Reshaping a Minibinder Against Pseudomonas 3-Phosphoglycerate Kinase

Our target is a Pseudomonas protein listed as 3-phosphoglycerate kinase, of which this sequence may be a single domain: MNRATWLLPVLLPLAGGAAASAKLELQAQGDGARVQLCFAHEGTPLRYELVVELHGPAGVARTRQAGEAEGDSCPLANRLGAAPGSLIRATLTWQRQGQAQPVIERRLQL

We start from this 65-residue minibinder: DEEEIKEIVRELEQKIKEVINDGKYSKAKYKFKYKGHDYEIEFESDKEAIKYMQDAILSLLPLAQ

Modelled complex:
């Protein structure tokens, strides 16, 4: 009984190199929140815009930071004070070599 | 590097102080260059929320960790 039962899929593993990525974290910490933005696995500087909105009992505060970051860097890792009951929204818009990337949004209800 | 950041922080603090002393709704933009890259921070706040703005603005500086 001759059966050629092994057709190995000749799929080369896709390159295991990491794709360029952005991580936006927004986490409760103490009497506020921690905001962290990191980029990884990009060989050239990135363009980005980060908007952080704080909707608190006293009203609304909004900040916008735009600039370039090294493609393997954490351009922001900070703490934001906020009253109990505040809503914090962080929105990242970013580009790689002029190509718009998917928007990343994080929300945190304190 | 540290001297650049201190100057940027000082300028931002002064800007926030002016907004607080004005007592009105405020919108401001601050542009700066750091390590050869251009940055822009824009802030906008209701009057009563401005103290939360101070922390938010300082938390967005690219070198604070």
């Amino acid at each position: 009984m001759n059966r050629a039962t092994w057709l190995l899929p000749v799929l080369l593993p896709l390159a295991g190199g990491a794709a360029a990525s952005a991580k936006l974290e927004l986490q409760a910490q103490g009497d506020g929140a921690r905001v962290q933005l990191c980029f990884a696995h990009e060989g050239t500087p990135l363009r980005y815009e980060l908007v952080v909105e704080l909707h608190g009992p006293a009203g609304v505060a909004r900040t916008r930071q735009a600039g370039e970051a090294e493609g393997d860097s954490c351009p922001l890792a900070n703490r934001l004070g906020a009253a109990p009951g505040s809503l914090i929204r962080a929105t990242l818009t970013w580009q790689r070599q002029g190509q718009a990337q998917p928007v990343i949004e994080r929300r945190l209800q304190l | 590097d540290e001297e650049e950041i201190k100057e940027i922080v000082r300028e931002l603090e002064q800007k926030i102080k002016e907004v607080i002393n004005d007592g009105k709704y405020s919108k401001a933009k601050y542009k700066f260059k750091y390590k050869g890259h251009d940055y822009e921070i824009e802030f906008e706040s209701d009057k009563e929320a401005i103290k939360y703005m101070q922390d938010a603005i300082l938390s967005l500086l690219p070198l604070a960790q």

The site runs along a strand of the target, from Gly59 to Glu68, and takes in a neighboring stretch around Leu76 and Asn78. The binder lays its second strand alongside, with Glu40, Glu42 and Glu44 making backbone hydrogen bonds to the target's Ala66, Arg64 and Arg62. Its second helix and the following loop cover the adjoining surface.

Nothing here has been measured: the structures and all the outcomes are computational predictions. At each step we substitute residues in the binder and compare the result with the working design, the best so far.

We begin with Asp38Glu/Glu42Lys/Glu44Arg/Glu48Met, a variant predicted to leave the binder less able to bind. The model cannot place it reliably, so we reason from the old contacts. The binder's Glu42 forms a salt bridge with the target's Arg64, and its Glu44 lies opposite Arg62. Putting positive charges beside those arginines plausibly causes repulsion. We keep the starting design.

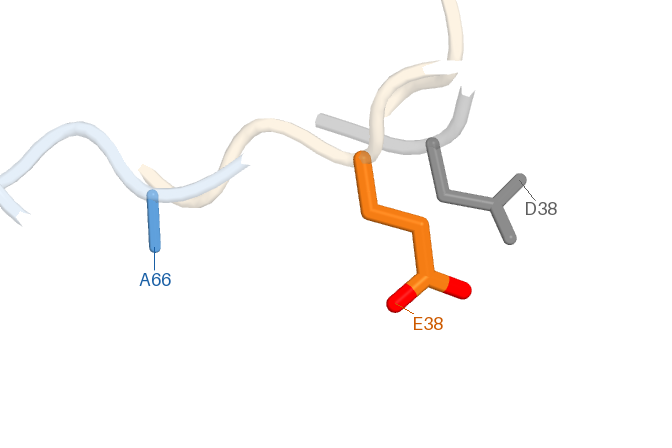
Asp38Glu near the target's Ala66, with the variant laid onto the earlier pose; in the close-ups, old side chains are gray, new ones orange and target residues blue. Throughout, dashed lines are the polar contacts of just the one model drawn; only those that persist from model to model count as bonds in the text.

Given His37Lys/Phe43Leu/Leu60Trp, the model expects improved binding. Lys37 gives up the histidine's hydrogen bond to the target's Glu68 but still rests against it, and forms a salt bridge with Glu70. Trp60 spreads its broad ring over the target's Gln65, Ala66 and Leu76, where leucine touched Thr63 and Leu76 and made a backbone hydrogen bond to Gln65. Position 43 remains marginal.

Elsewhere, the binder's Glu44 gains a salt bridge with the target's Arg62, and its Tyr52 reaches Gly81 and Ala82. We cannot divide the credit, and all three substitutions enter the working design.

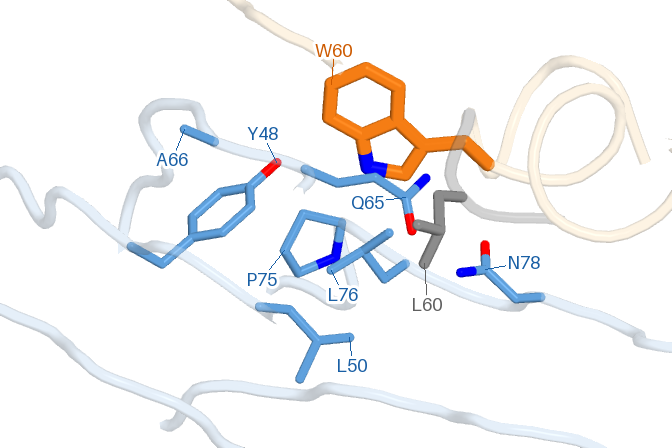
Leu60Trp among the target's Tyr48, Gln65, Ala66, Leu76 and Asn78.

The thing to know about Tyr39Met/Glu42Tyr/Glu44Trp is that it is predicted to weaken the interaction greatly. No dependable pose emerges. Aromatic rings cannot replace the glutamates' salt bridges to the target's Arg64 and Arg62, which may explain much of the loss. The tyrosine that lay against the target's Gly67 is gone too.

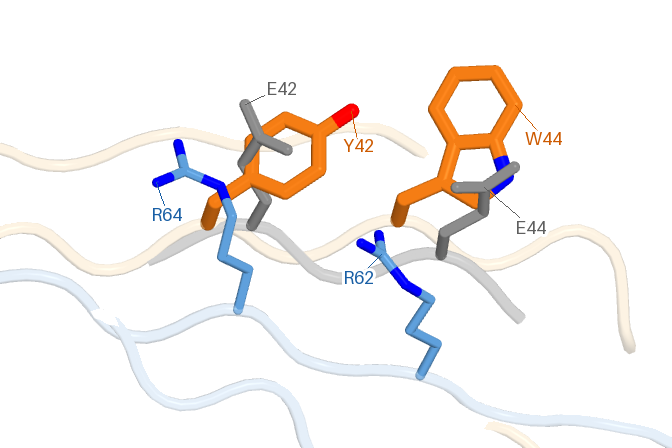
Glu42Tyr/Glu44Trp laid onto the earlier pose, beside the target's Arg62 and Arg64.

Following Glu44Tyr/Ala49His/Trp60Leu, computed binding is sharply reduced, and the binder's position becomes uncertain. We have removed the acid facing the target's Arg62, put a polar ring where alanine sat against Gly59 and Val60, and shrunk the side chain covering Leu76. Any of these could contribute.

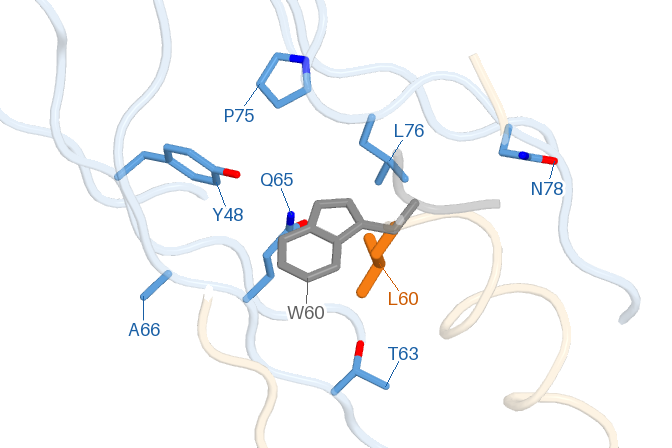
Trp60Leu with the target's Gln65, Ala66, Leu76 and their neighbors.

In this binder, Asp38Glu/Ile50Tyr/Trp60Tyr/Pro62Lys is expected to reduce binding severely. The model finds no convincing arrangement. Of the binder residues replaced, only Trp60 had substantial contact, so tyrosine's smaller, more polar ring is a suspect. Changes at Ile50 and Pro62 could also disturb the binder's own shape.

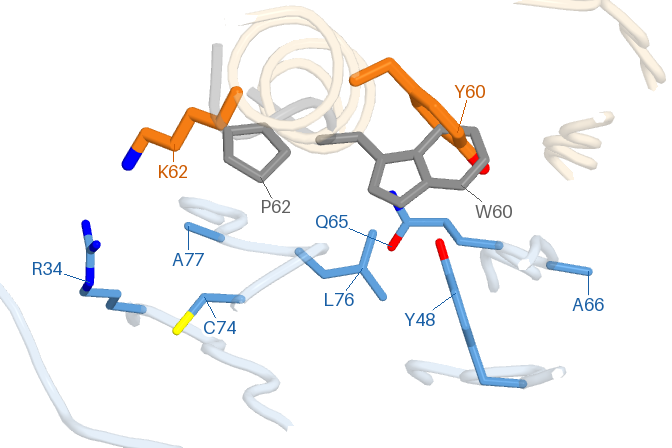
Trp60Tyr/Pro62Lys near the target's Tyr48, Gln65, Cys74 and Leu76.

The Asp46Pro/Ala49Phe/Met53Val/Trp60Phe variant is predicted to be less able to bind. Here the binder shifts on the target. Pro46, which has no backbone NH to donate, loses the aspartate's hydrogen bonds to the target's Val60, and Phe49 lies against Ala58 and Gly59. Val53 only grazes the target's Ala61, where methionine covered Val52, Ala61 and Thr63. Phe60 moves to the target's Thr63, and the Lys37 salt bridge disappears. New contacts around the target's Gln65 and Ala66 apparently do not compensate.

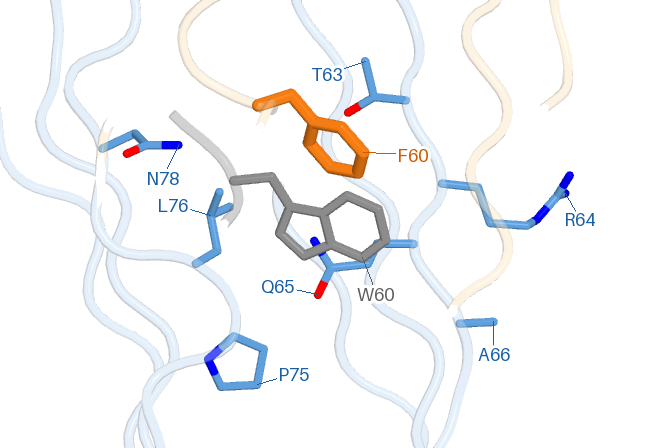
Trp60Phe beside the target's Thr63, Gln65, Ala66 and Leu76.

With Tyr39Gly/Glu48Pro/Ser59Gln, the model expects diminished binding. Tyr39 lay on the target's Gly67 and hydrogen-bonded to the backbone of Glu68. Glycine hardly reaches either, and its flexibility tends to destabilize a strand, so it is a likely culprit. Pro48 gains contact with the target's Ala58, while Gln59, like the serine, only brushes the Asn78 region.

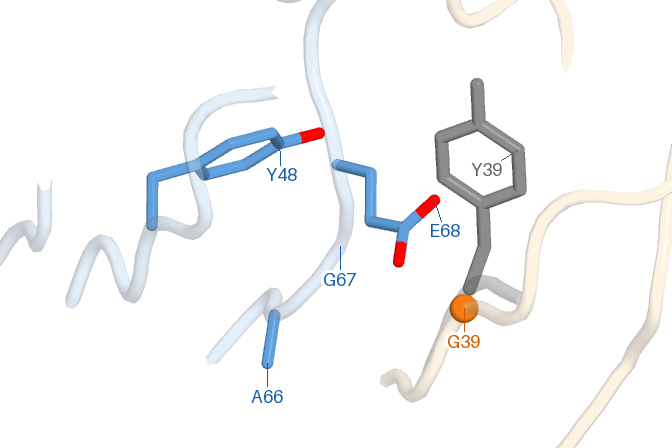
Tyr39Gly opposite the target's Ala66, Gly67 and Glu68.

What Asp46Pro/Glu48Pro/Ala56Ser does, by prediction, is weaken the interaction drastically. There is no trustworthy pose to inspect. Proline at 46 again threatens the backbone pairing with the target's Val60, and a second proline further constrains the turn into the helix. Serine also brings a hydroxyl to where alanine met the target's hydrophobic Leu80.

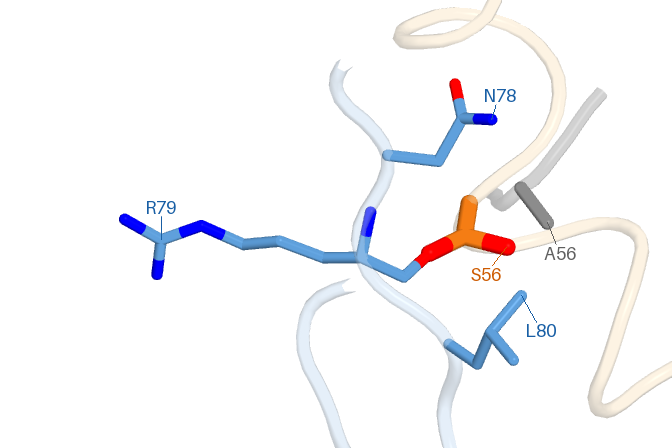
Ala56Ser near the target's Asn78, Arg79 and Leu80.

After Glu40Tyr/Ile41Tyr/Asp46Glu/Met53Trp, modelled binding is reduced. Tyr40 keeps the backbone bond to the target's Ala66 and finds a hydrogen bond to Glu49, but forfeits the salt bridge with Arg64. Glu46 retains its backbone pairing with the target's Val60 while losing the side-chain bond. Tyr41 adds the target's Thr63, and Trp53 adds Leu54 and Leu80, although the binder's Ile57 comes away from Thr63. Extra packing, it seems, need not repay lost polar interactions.

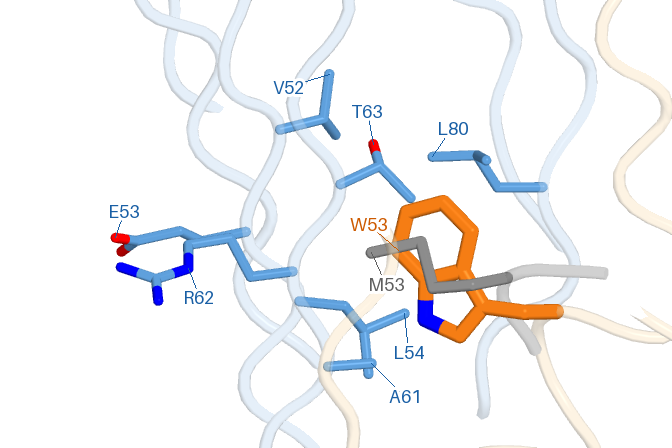
Met53Trp against the target's Val52, Leu54, Ala61, Thr63 and Leu80.

For this binder, Glu13Leu/Ser45Met/Ala49Phe/Trp60Phe is computed to cut binding heavily, leaving its placement unresolved. Position 13 had no lasting contact with the target. Ser45 and Ala49 were small residues close against the target's Gly59 to Ala61, so enlarging both might crowd that stretch, while phenylalanine offers less surface than Trp60.

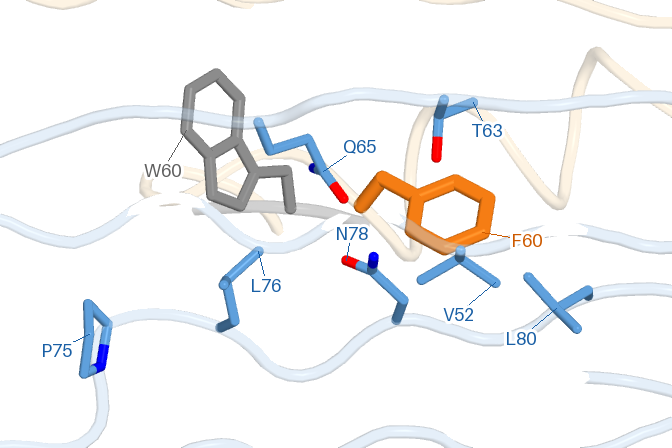
Trp60Phe laid onto the earlier pose, near the target's Thr63, Gln65 and Leu76.

The Tyr39Gly/Glu42Asp/Met53Val/Pro62Glu variant is predicted to bind less well, and it has no reliable pose. Glycine and valine strip away side-chain surface that met the target's Gly67 and the patch around Val52, as they did in earlier steps. Asp42 preserves the charge facing the target's Arg64, and we cannot tell what it does alone.

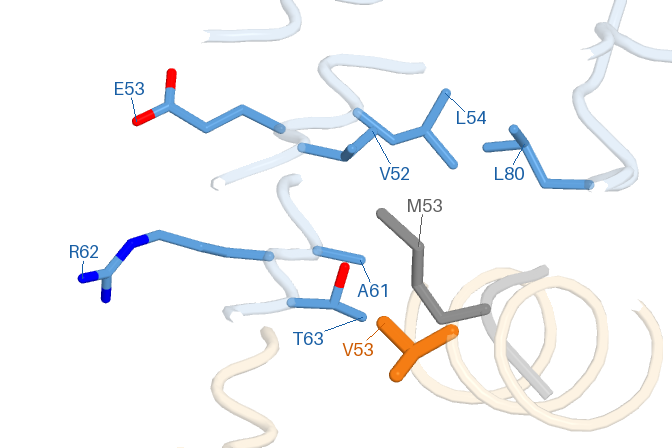
Met53Val with the target's Val52, Leu54, Ala61 and Thr63.

Given Asp1Met/Ala56Ser/Ser59Gln, the model predicts poorer binding. Position 1 stays out of the interface. Ser56 trades packing on the target's Leu80 for a hydrogen bond to the backbone of Gly81, and Gln59 gains hydrogen bonds with Asn78 and the backbone of Arg79. These contacts do not readily explain the decline, though burying polar groups does carry a cost in shed water.

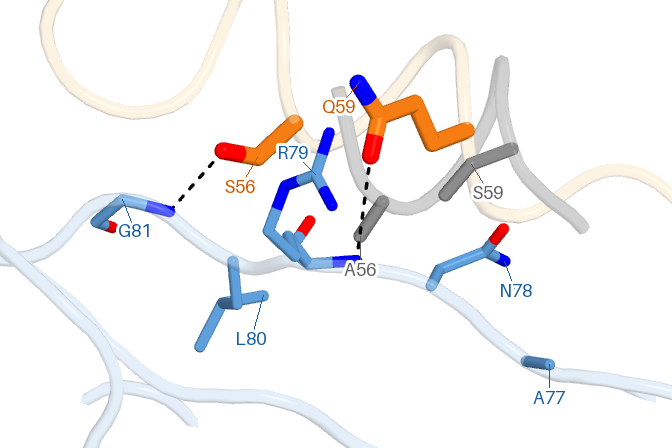
Ala56Ser/Ser59Gln along the target's Ala77 to Gly81.

The point about Glu40Tyr/Ser45Tyr/Glu48Phe is that it is expected to weaken the interaction a great deal. The model cannot settle on a complex. Tyr40 again removes an acid from the target's Arg64, and a ring at 45 may be too bulky beside Ala61. The binder's Glu48 had little contact to lose.

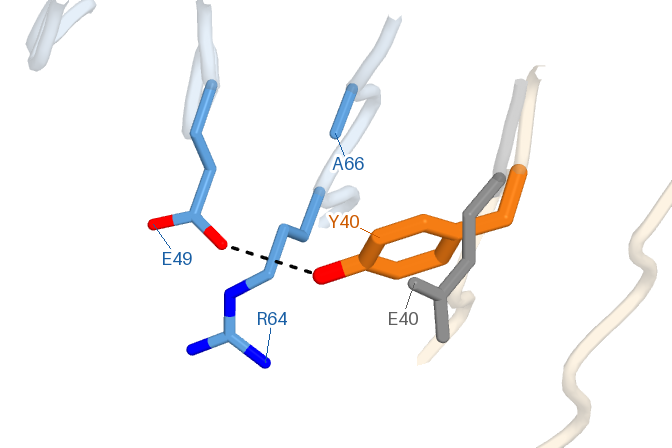
Glu40Tyr with the target's Glu49, Arg64 and Ala66.

Following Lys29Leu/Glu40Asn/Glu44Lys, predicted binding falls, with no clear pose. The binder's Lys29, on its first strand, sat near the target's like-charged Arg64, so removing it could relieve repulsion. But Asn40 cannot form a salt bridge with that arginine, and Lys44 sets a positive charge opposite the target's Arg62. Those costs probably outweigh any relief.

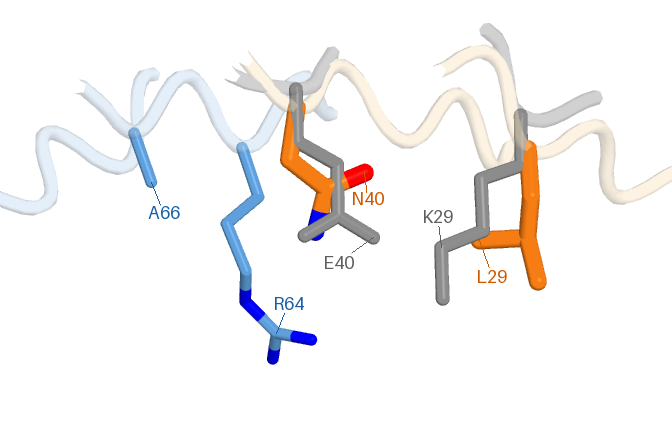
Glu40Asn/Lys29Leu near the target's Arg64 and Ala66.

In this binder, Glu42Arg/Glu44Arg/Gln65Asn is predicted to reduce binding steeply. Again the model cannot position it with any assurance. The binder's Gln65 scarcely met the target, so suspicion falls on the arginines, which replace salt-bridging acids and would confront the target's own Arg64 and Arg62.

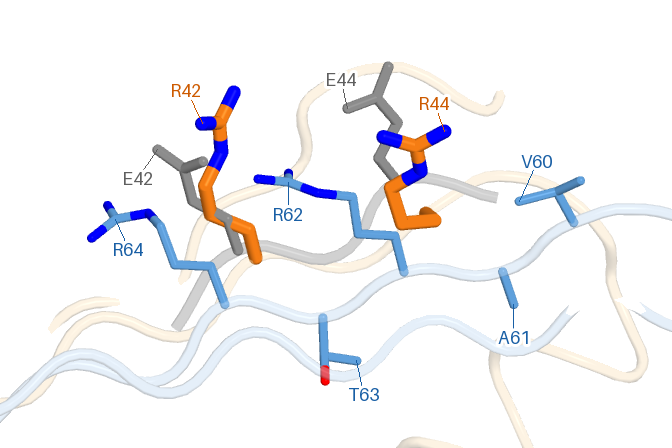
Glu42Arg/Glu44Arg laid onto the earlier pose, opposite the target's Arg62 and Arg64.

The Ile41Asn/Glu42Gln/Trp60Asn variant is expected to be less able to bind. Gln42 keeps its backbone hydrogen bond with the target's Arg64 but loses the salt bridge and the packing, which suggests that strand pairing needs side-chain support. Asn41 largely lets go of the target's Gln65, and Asn60 still touches Gln65 and Leu76 but no longer Ala66.

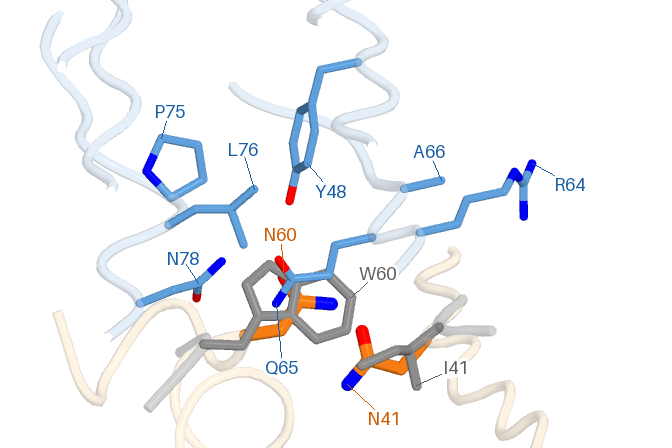
Trp60Asn/Ile41Asn around the target's Arg64, Gln65, Ala66 and Leu76.

With Asp38Lys/Asp46Pro/Met53Thr, the model expects diminished binding. Lys38 makes as little contact as the aspartate did. Pro46 touches the target's Gly59 and Val60 without the hydrogen bonds, and the binder's Ala49 loses contact with both. Thr53 keeps the target's Thr63 but falls short of Val52 and Ala61. Lost pairing and thinner packing are the likely causes.

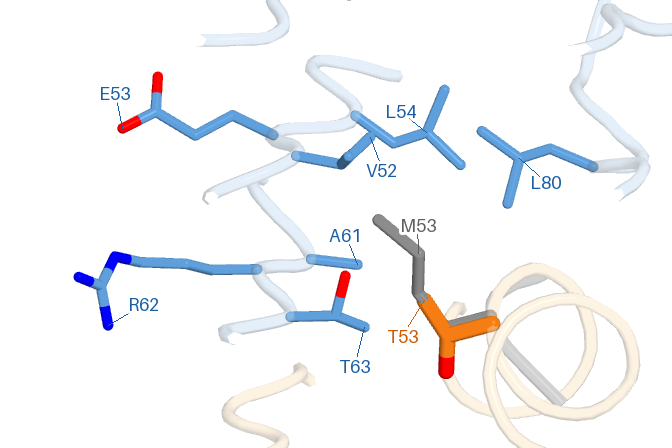
Met53Thr with the target's Val52, Ala61, Thr63 and their neighbors.

The thing to know about Asp38Lys/Glu42Asp/Asp46Tyr/Ala49Met is that it is predicted to strengthen the interaction greatly. Where alanine touched only the target's Gly59 and Val60, the long, flexible Met49 also reaches Leu54, Ala58 and Ala61, a largely nonpolar surface. Tyr46 gives up the aspartate's side-chain bond but preserves the backbone pairing with the target's Val60. Asp42 keeps the glutamate's interactions with the target's Arg64, and Lys38 now makes a backbone hydrogen bond to Glu68.

The binder's Leu43 also settles against the target's Thr63, and Lys29 no longer crowds Arg64. Met49 is an appealing explanation, but it is never tested alone, and Lys38 and Asp42 have each appeared in losing combinations. We carry all four into the working design.

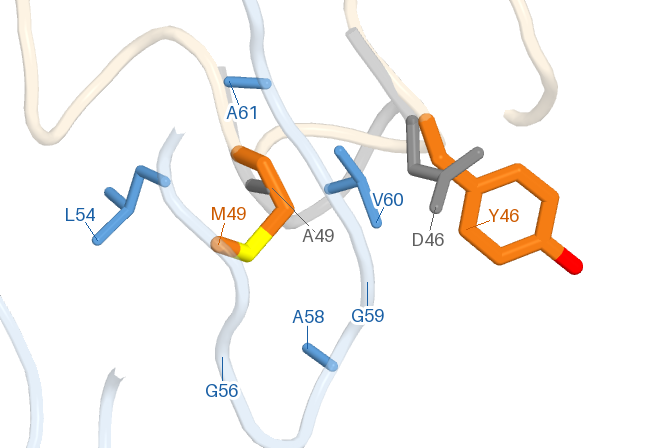
Ala49Met/Asp46Tyr against the target's Leu54, Ala58, Gly59, Val60 and Ala61.

Following Ala28Val/Asp42Glu/Met49Phe, computed binding is much reduced, and no credible pose remains. The binder's Ala28 made no sustained target contact, and glutamate at 42 paired well with the target's Arg64 earlier. That points toward Phe49, whose rigid ring may not follow the surface from the target's Leu54 to Ala61 as methionine does. Valine could also disturb the binder's fold, so this remains an inference.

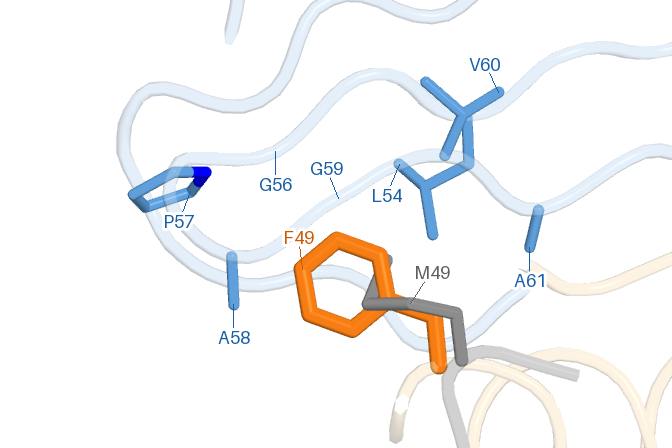
Met49Phe beside the target's Leu54 and its stretch from Gly56 to Ala61.

The best design overall therefore carries His37Lys/Asp38Lys/Glu42Asp/Phe43Leu/Asp46Tyr/Ala49Met/Leu60Trp. It is predicted to bind far better than the start, and the model is confident of its interface. Here is its sequence: DEEEIKEIVRELEQKIKEVINDGKYSKAKYKFKYKGKKYEIDLESYKEMIKYMQDAILSWLPLAQ

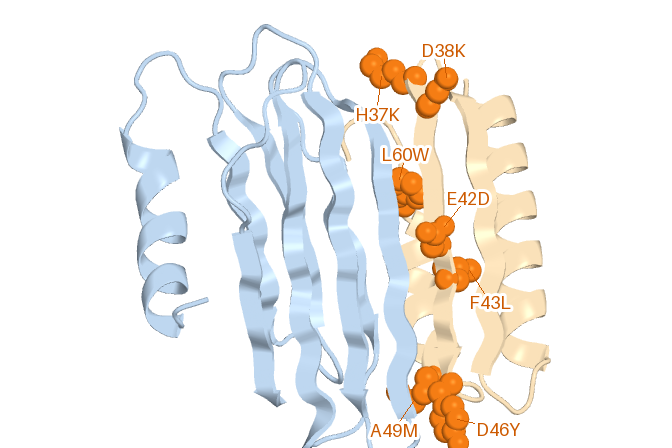
The final complex, with the target pale blue, the binder pale orange and side chains that differ from the start as orange spheres.

So what does this target want? The predictions favor a binder strand whose positions 40, 42, 44 and 46 pair by backbone with the target's Ala66, Arg64, Arg62 and Val60. They favor acids at 40, 42 and 44 to meet the target's arginines, with either aspartate or glutamate making the salt bridge at 42. At the far end, the binder's Lys37 complements the target's Glu70, and its Tyr39 covers Gly67.

Beside that strand, they favor long, flexible hydrophobic side chains: the binder's Met49 and Met53 together cover the target's Val52, Leu54, Ala61, Thr63 and Leu80. They also favor a broad ring at 60, where tryptophan lies over the target's Gln65, Ala66 and Leu76 and, in the final model, hydrogen-bonds to Tyr48.

In the binder, the predictions argue against basic or neutral replacements for those acids, proline at 46, glycine at 39, rings at 49, short branched residues or tryptophan at 53, and smaller side chains at 60. Since every step changes several residues together, these preferences are patterns across combinations, and each awaits a test of its own.